Interviewer: What surface of the target does the binder cover?

Designer: A short strand, a short helix and the loops around them, plus a more distant loop, on a DUF2750 domain-containing protein from an unclassified Bacillus. The minibinder has 84 residues and meets this surface mostly with its strands. All structures and binding effects here come from computational prediction, not laboratory measurement.

Interviewer: The target sequence is MNKKENEAIINQEPHIRYEYFVKKVCECEEVWILFKDSSAAIVDADGNTRFPFFPEKESAETFAVGSEFRAESIDMDNFINGWLKQMKIDGIKPSIFPNGKNMTIVEVDVLLRDLKKELESN

The starting binder is MIKVKRESDNKLKVNIEFEDEKGKNIIDIVIVHRPVEPDSDELFVLIGITLYSDGLPRPKSVLIAFQTSKEKMKEIEKKVEALN

Here is the predicted structure of the unmutated complex.
């Protein structure tokens, strides 16, 4: 993804960014998180803990610019079988592709279904 | 000891150092904000907090994200800068 395409997708509606996330992470087989000494969760205005996930390095770095958190990648196996599995146990929902204005908060099982469907569709 | 440093119009850093029964502790706080969208009066705010402690095997970090008005953010920043 070049910078121009990444900037365009960041400004799209949440449901478009969610579909892009699913397609992109399955294509590249990696997911991006925010990291500074440990992985970063986000606490939203209601006090709920969410884990943010991004389709690309630049998307994560744009979201967190100035905060001193950096983008780190996790592979798809670890995402599905490690991160999402543990988040379901902990009751923590993923925040898919936040951009500072909005995000998609999704049930772990819904995200897993969508990822498996995308992987099966090639 | 509390040190507050203004990095830019939209970035503050806070460093808190203290000692307790577990040893030395350092809390690093970075507060950044930007408009939610161009020309918006609403700000997207990120607060990164990292705790370094002799009592921890490795540092712990958390990120707080919220939206607020420019007016409320000025009030928050004034209070933070007063901690110095």
């Amino acid at each position: 993804m070049n910078k121009k395409e990444n900037e365009a997708i960041i400004n799209q509606e949440p449901h478009i960014r969610y579909e892009y996330f699913v397609k992109k992470v399955c294509e590249c087989e990696e997911v991006w998180i925010l990291f500074k000494d440990s992985s970063a969760a986000i606490v939203d205005a209601d006090g709920n803990t969410r884990f943010p996930f991004f389709p690309e390095k630049e998307s994560a770095e744009t979201f967190a610019v100035g905060s001193e958190f950096r983008a780190e990648s996790i592979d798809m196996d670890n995402f599905i079988n490690g991160w999402l599995k543990q988040m379901k146990i902990d009751g923590i929902k993923p925040s898919i592709f936040p951009n500072g204005k909005n995000m998609t908060i999704v049930e772990v099982d819904v995200l897993l279904r969508d990822l498996k469907k995308e992987l099966e569709s090639n | 000891m509390i040190k507050v440093k203004r990095e830019s119009d939209n970035k503050l850093k806070v460093n808190i150092e203290f000692e307790d029964e577990k040893g030395k502790n350092i809390i690093d706080i970075v507060i950044v904000h930007r408009p939610v969208e161009p020309d918006s009066d609403e700000l997207f705010v990120l607060i990164g907090i990292t705790l370094y402690s002799d009592g921890l095997p490795r540092p712990k970090s958390v990120l707080i994200a919220f939206q607020t008005s420019k007016e409320k953010m000025k009030e928050i920043e004034k209070k933070v800068e007063a901690l110095n």

Each trial is compared with the incumbent, the best design so far. What does p.Leu63Tyr do in the binder's fifth strand?

Designer: It comes out far behind in the prediction. Leu63 rests against target Ala40 and Phe69, while its backbone pairs with target Ala41 and Val43. The variant cannot be placed reliably, so I can only infer that tyrosine is too bulky or polar for this hydrophobic spot.

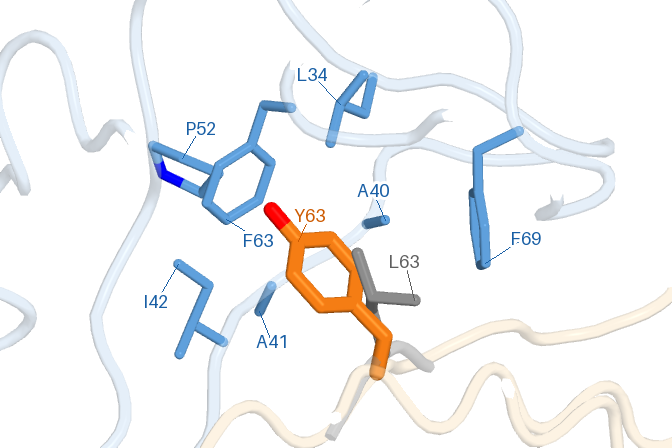
The p.Leu63Tyr replacement near target Ala40, Ile42 and Phe69, with the old side chain gray, the new one orange and target residues blue. The close-ups each come from a single predicted structure, whose polar contacts are dashed; a bond that most other predictions lack is treated as absent in the text.

Interviewer: What about p.Val36Leu/p.Asp39Gly, in a binder loop?

Designer: Predicted binding is stronger, and both replacements enter the incumbent. Leucine leans on target Lys101 as valine does, and binder position 39 has no lasting contact either way. Elsewhere, binder Leu63 reaches target Leu34 and the Pro59 backbone bonds to target Ser38, though binder Thr50 loses its hydrogen bond to target Lys36. The loop may settle better, but neither replacement can be credited alone.

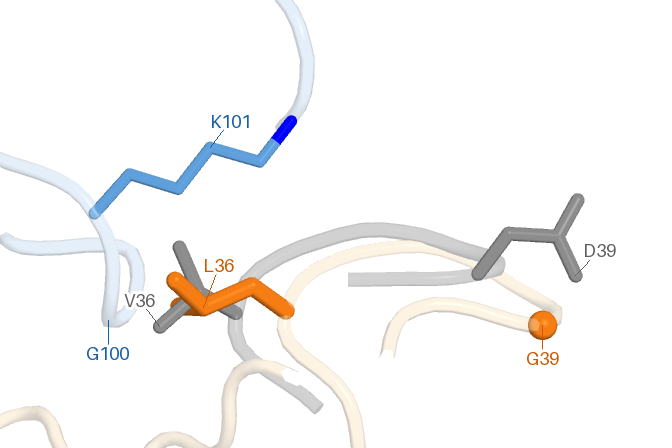
The p.Val36Leu/p.Asp39Gly replacements, shown with target Gly100 and Lys101.

Interviewer: And p.Lys13Asn/p.Glu37Trp/p.Ala65Lys, in the second strand, that loop and the fifth strand?

Designer: The set is predicted to be strongly deleterious. Binder Lys13 gives up its salt bridge to target Glu68, and binder Glu37 its bridge to target Lys101. The new Lys65 keeps alanine's backbone bond to target Val43 and adds contact with target Ile42, Asp44, Phe63 and Met103. The lost charge pairs may outweigh that extra packing.

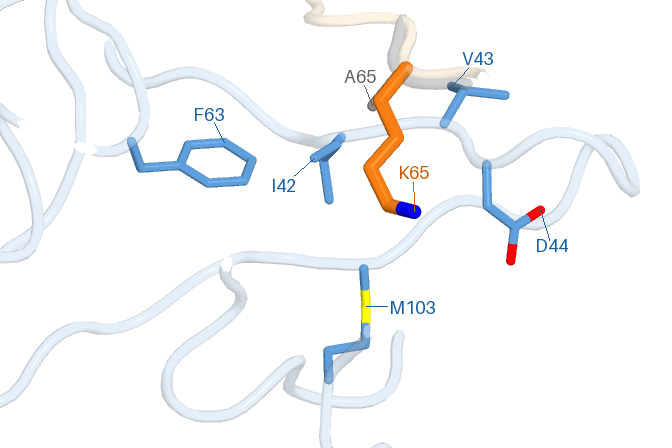
The p.Ala65Lys replacement among target Ile42, Val43, Asp44, Phe63 and Met103.

Interviewer: How does p.Lys13Gln/p.Arg34Gln fare, in the second and third strands?

Designer: Predicted binding is much weaker. Binder Gln13 only grazes target Glu68, with no salt bridge. Binder Arg34 hydrogen-bonds to the backbone of target Phe63 and touches Val65, whereas the shorter glutamine merely brushes target Thr62 and Val65. Both positions lose reach and positive charge, so either could be responsible.

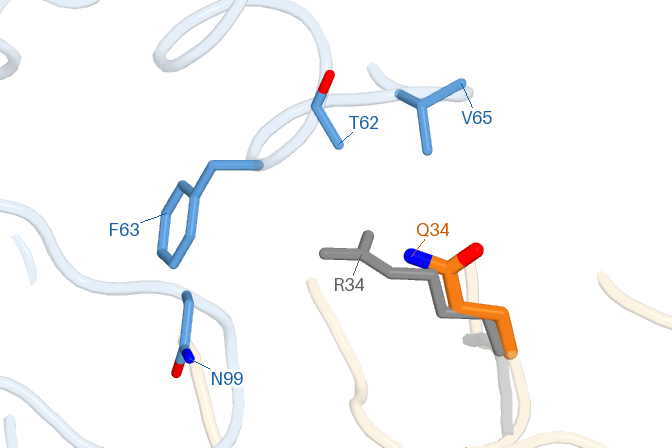
The p.Arg34Gln replacement near target Thr62, Phe63 and Val65.

Interviewer: What happens with p.Phe44Arg/p.Ser61Gln/p.Ile64Met, in the fourth and fifth strands?

Designer: This trial is predicted to be very harmful. Binder Phe44 lies against target Phe63 and Gly100; arginine keeps Gly100 and bonds to the target Asn99 backbone, but abandons the aromatic contact. Binder Gln61 still bonds to target Ser38 but loses serine's bond to the target Lys36 backbone, and Met64 loses a faint touch on target Val43. Binder Lys11 and Val30 also let go of target Glu68. The new polar contacts seem poor compensation.

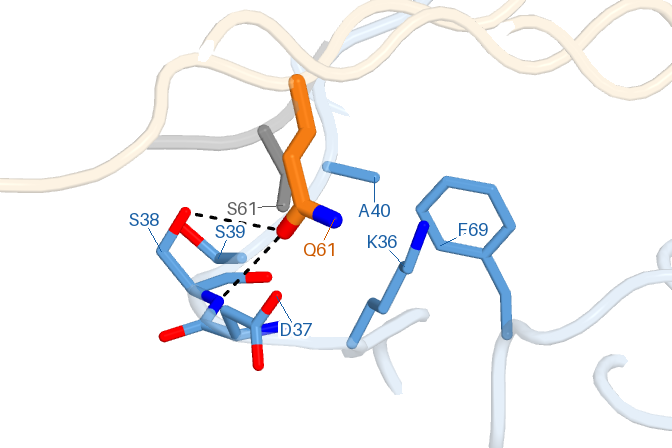
The p.Ser61Gln replacement beside target Lys36, Ser38, Ala40 and Phe69.

Interviewer: And p.Lys11Ala/p.Glu37Met/p.Ser61Asp, which includes another second-strand lysine?

Designer: In the prediction it falls far behind. Binder Lys11 bonds to the target Gly66 backbone and pairs with Glu68, neither of which alanine can do. Binder Met37 forfeits the salt bridge to target Lys101. Binder Asp61 hydrogen-bonds to the target loop's backbone but brings negative charge close to target Asp37. Lost attraction and added repulsion plausibly combine.

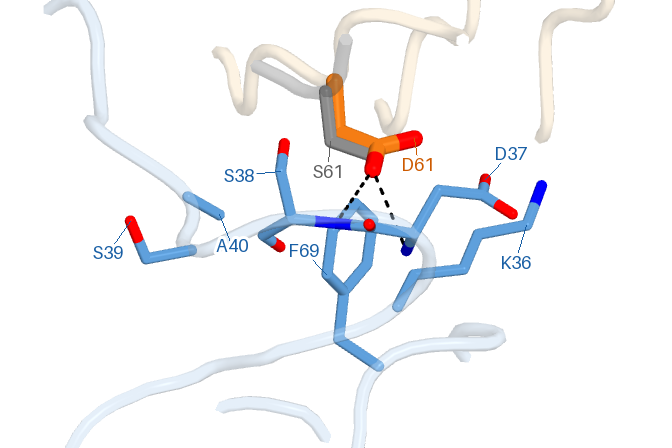
The p.Ser61Asp replacement next to target Lys36, Asp37, Ser38 and Phe69.

Interviewer: What of p.Lys13Glu/p.Leu46Asn, in the second and fourth strands?

Designer: A large drop in binding is predicted. Reversing the charge at binder position 13 removes its bridge to target Glu68, and the bridge from binder Lys11 goes too. Binder Leu46 covers target Phe63 and Ala64, while asparagine offers only a bond to the Phe63 backbone. That is probably a poor exchange on a nonpolar patch, though the two effects are entangled.

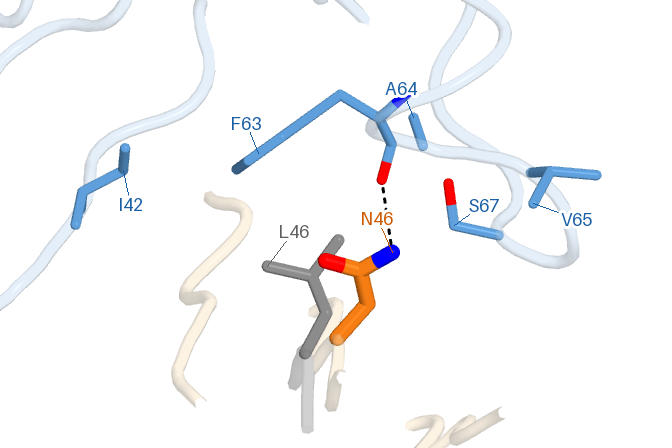
The p.Leu46Asn replacement facing target Phe63 and Ala64.

Interviewer: How about p.His33Tyr/p.Thr50Asn/p.Gln67His, in the third, fourth and fifth strands?

Designer: The combination is predicted to be beneficial and becomes the incumbent. Binder position 33 stays clear of the target, and Asn50, like threonine, only skims target Lys36 and Phe69. Binder His67 keeps glutamine's bond to the target Gly100 backbone, but rests against Lys101 instead of bonding to its backbone. Binder Ser61 trades its hydrogen bonds to target Lys36 and Ser38 for packing on Ser38. These contacts do not clearly explain the gain.

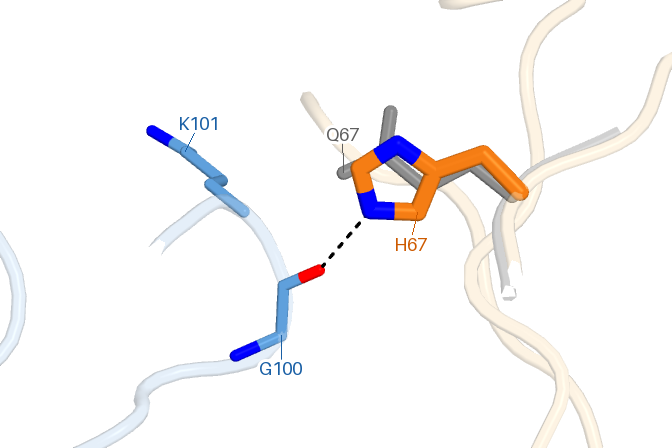
The p.Gln67His replacement beside target Gly100 and Lys101.

Interviewer: What does p.Val30His do in the third strand?

Designer: It is predicted to be highly deleterious. Binder Val30 sits against target Ser67 and Glu68. Histidine leaves Ser67 and hydrogen-bonds to Glu68, while binder Lys11 and Lys13 both lose their salt bridges to that glutamate. The larger, polar ring appears to displace better partners.

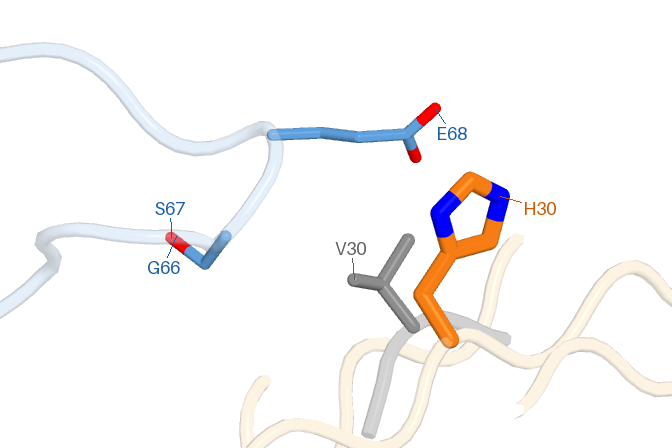
The p.Val30His replacement near target Gly66, Ser67 and Glu68.

Interviewer: And p.Lys13Arg, in the second strand?

Designer: That is predicted to be neutral, so the incumbent keeps lysine. Arginine preserves the salt bridge to target Glu68, although it also approaches the like charge of target Lys36. This fits a preference for positive charge here, with no evident advantage to arginine.

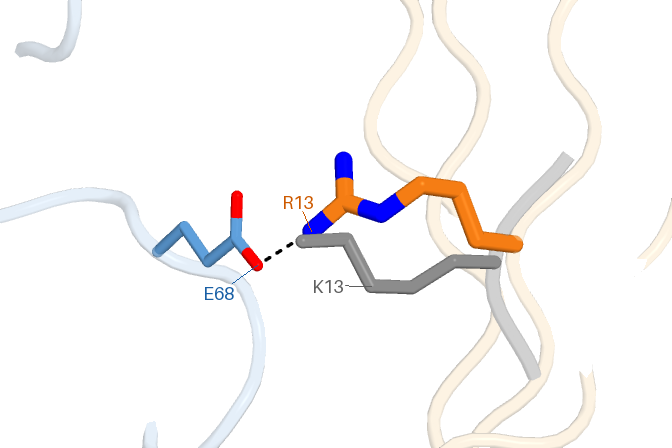
The p.Lys13Arg replacement with target Glu68.

Interviewer: What about p.Leu36Phe/p.Glu37Asp/p.Val62Ile, in the loop and fifth strand?

Designer: Predicted binding is weaker. Binder Phe36 touches target Lys101 as leucine does, but Asp37 loses the salt bridge to it, perhaps because aspartate is shorter than glutamate. Binder Ile62, like valine, only brushes the target strand. Backbone contacts to target Phe63 and Val43 also disappear, so the blame cannot be narrowed to one replacement.

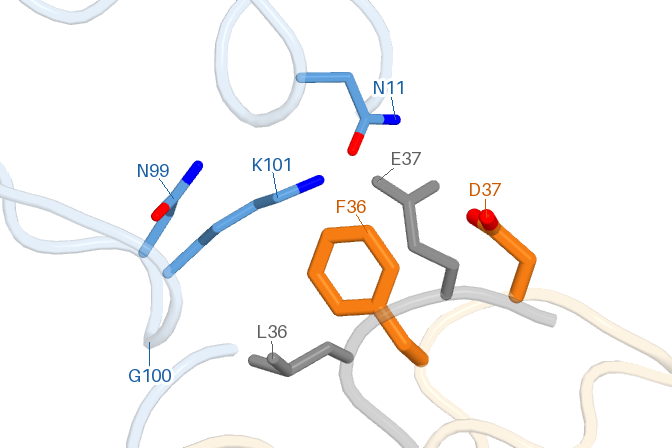
The p.Leu36Phe/p.Glu37Asp replacements near target Asn99, Gly100 and Lys101.

Interviewer: And p.Glu37Pro, in the same loop?

Designer: By itself it is predicted to be very harmful. Binder Glu37 both lies along target Lys101 and pairs with its charge; proline does neither. It may also distort the loop, but every variant at this position loses the bridge, which suggests that the pairing matters.

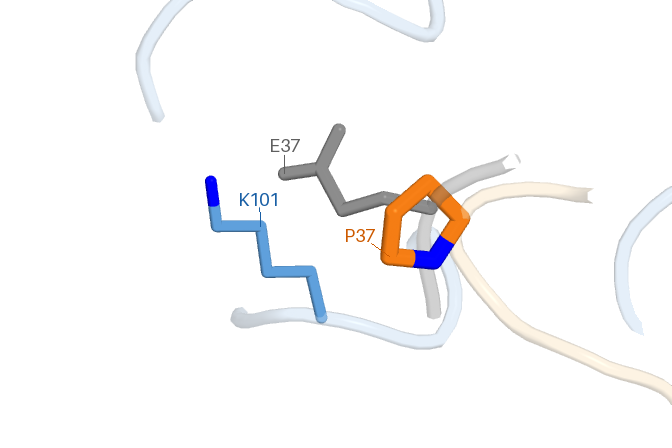
The p.Glu37Pro replacement with target Lys101.

Interviewer: What does p.Ala65Pro do in the fifth strand?

Designer: It comes out ahead in the prediction and joins the incumbent. Proline has no backbone NH, and alanine's backbone bond to target Val43 is lost, but the ring settles against target Ile42. Binder Asn50 and Ser61 also gain bonds to the target Lys36 backbone. Compact nonpolar packing and a stiffer backbone may more than repay the loss.

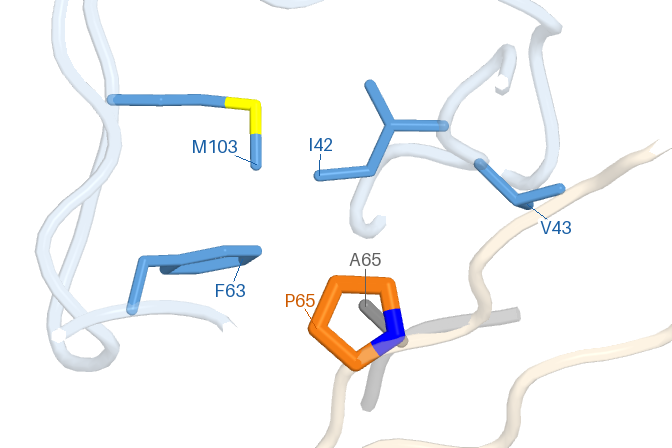
The p.Ala65Pro replacement near target Ile42, Val43, Phe63 and Met103.

Interviewer: How does p.Phe44Thr/p.Gly48Val/p.Ser61Leu fare, in the fourth and fifth strands?

Designer: Much weaker binding is predicted, and the complex has no dependable arrangement. In the incumbent, binder Phe44 covers target Phe63, Gly48 lies just beside target Phe69, and Ser61 bonds to the target Lys36 backbone. Removing an aromatic ring while enlarging two small residues may spoil the fit.

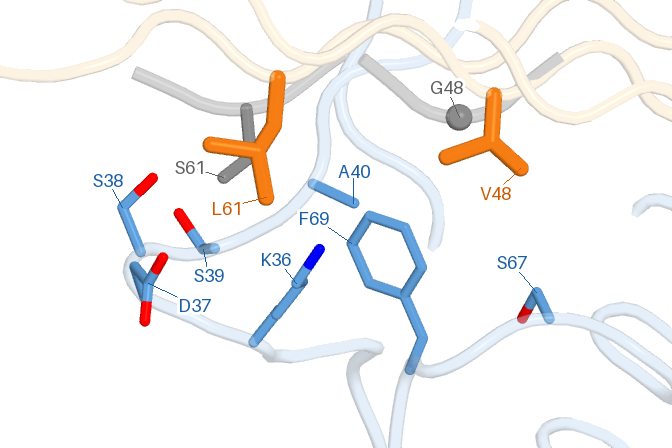
The p.Ser61Leu/p.Gly48Val replacements near target Lys36, Ser38, Ser67 and Phe69.

Interviewer: And p.Lys11Phe/p.Leu46Glu/p.Asn50Ile, in the second and fourth strands?

Designer: The prediction puts it far behind, again with an uncertain placement. The replacements remove the charge that pairs with target Glu68, put an acid where leucine covers target Phe63 and Ala64, and delete the amide that bonds to target Lys36. Any of these could be a mismatch.

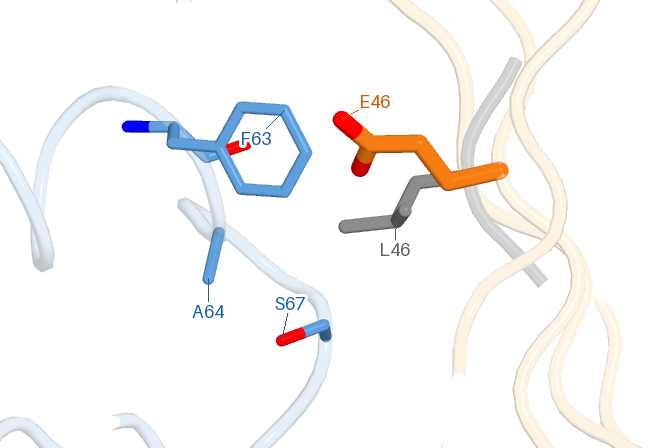
The p.Leu46Glu replacement, laid onto the incumbent's pose, near target Phe63, Ala64 and Ser67.

Interviewer: What about p.Gly48Val alone?

Designer: It is predicted to be harmful, so glycine stays. Where glycine hardly meets target Phe69, valine presses on both Phe69 and Ser67. However, binder Val30 and Val32 lose target Ser67, and binder Asn50 loses its bond to target Lys36. The added side chain seems to wedge its neighbors away.

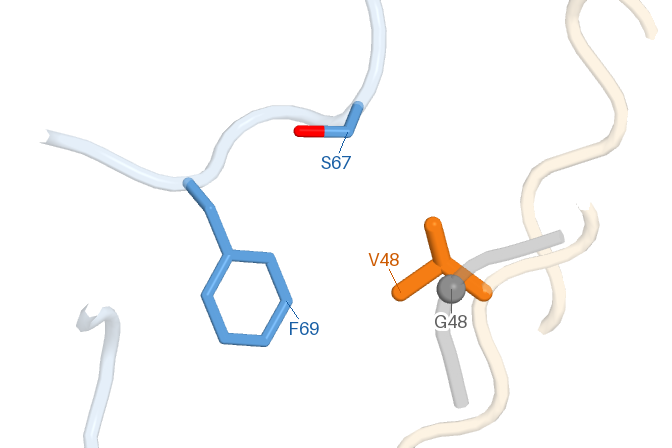
The p.Gly48Val replacement beside target Ser67 and Phe69.

Interviewer: Which design is best overall?

Designer: The one carrying p.His33Tyr/p.Val36Leu/p.Asp39Gly/p.Thr50Asn/p.Ala65Pro/p.Gln67His. Its predicted binding is much stronger than the starting binder's, and its interface is modelled with confidence.

Its sequence is MIKVKRESDNKLKVNIEFEDEKGKNIIDIVIVYRPLEPGSDELFVLIGINLYSDGLPRPKSVLIPFHTSKEKMKEIEKKVEALN

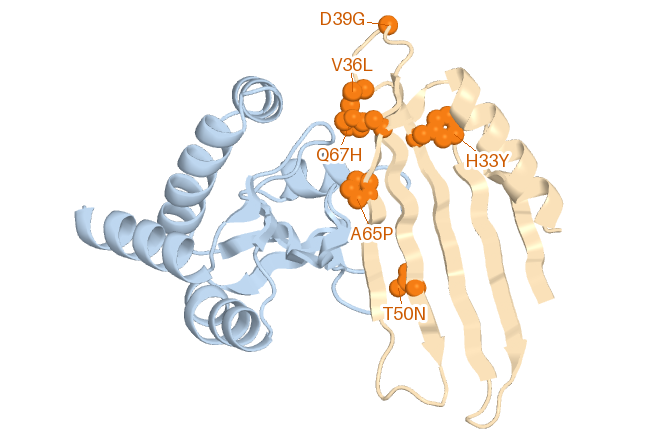
The final complex, with the target pale blue, the binder pale orange and side chains that differ from the start as orange spheres.

Interviewer: So what does this target want from a binder?

Designer: The predictions favor a strand that pairs with target Ala41 and Val43, carrying Leu63 against target Leu34, Ala40, Ile42 and Phe69, and Pro65 against Ile42. They favor nonpolar Phe44 and Leu46 over target Phe63, although those were only replaced in combinations. Charges should complement the target, with positive binder residues 11 and 13 at target Glu68 and binder Glu37 at target Lys101.

The best design also uses Arg34, Asn50, Ser61 and His67 to hydrogen-bond to target backbone. The predictions argue against tyrosine at binder position 63, histidine in place of the compact Val30, and valine in place of Gly48. Above all, they disfavor adding a contact at the expense of the salt bridges or the packing around it.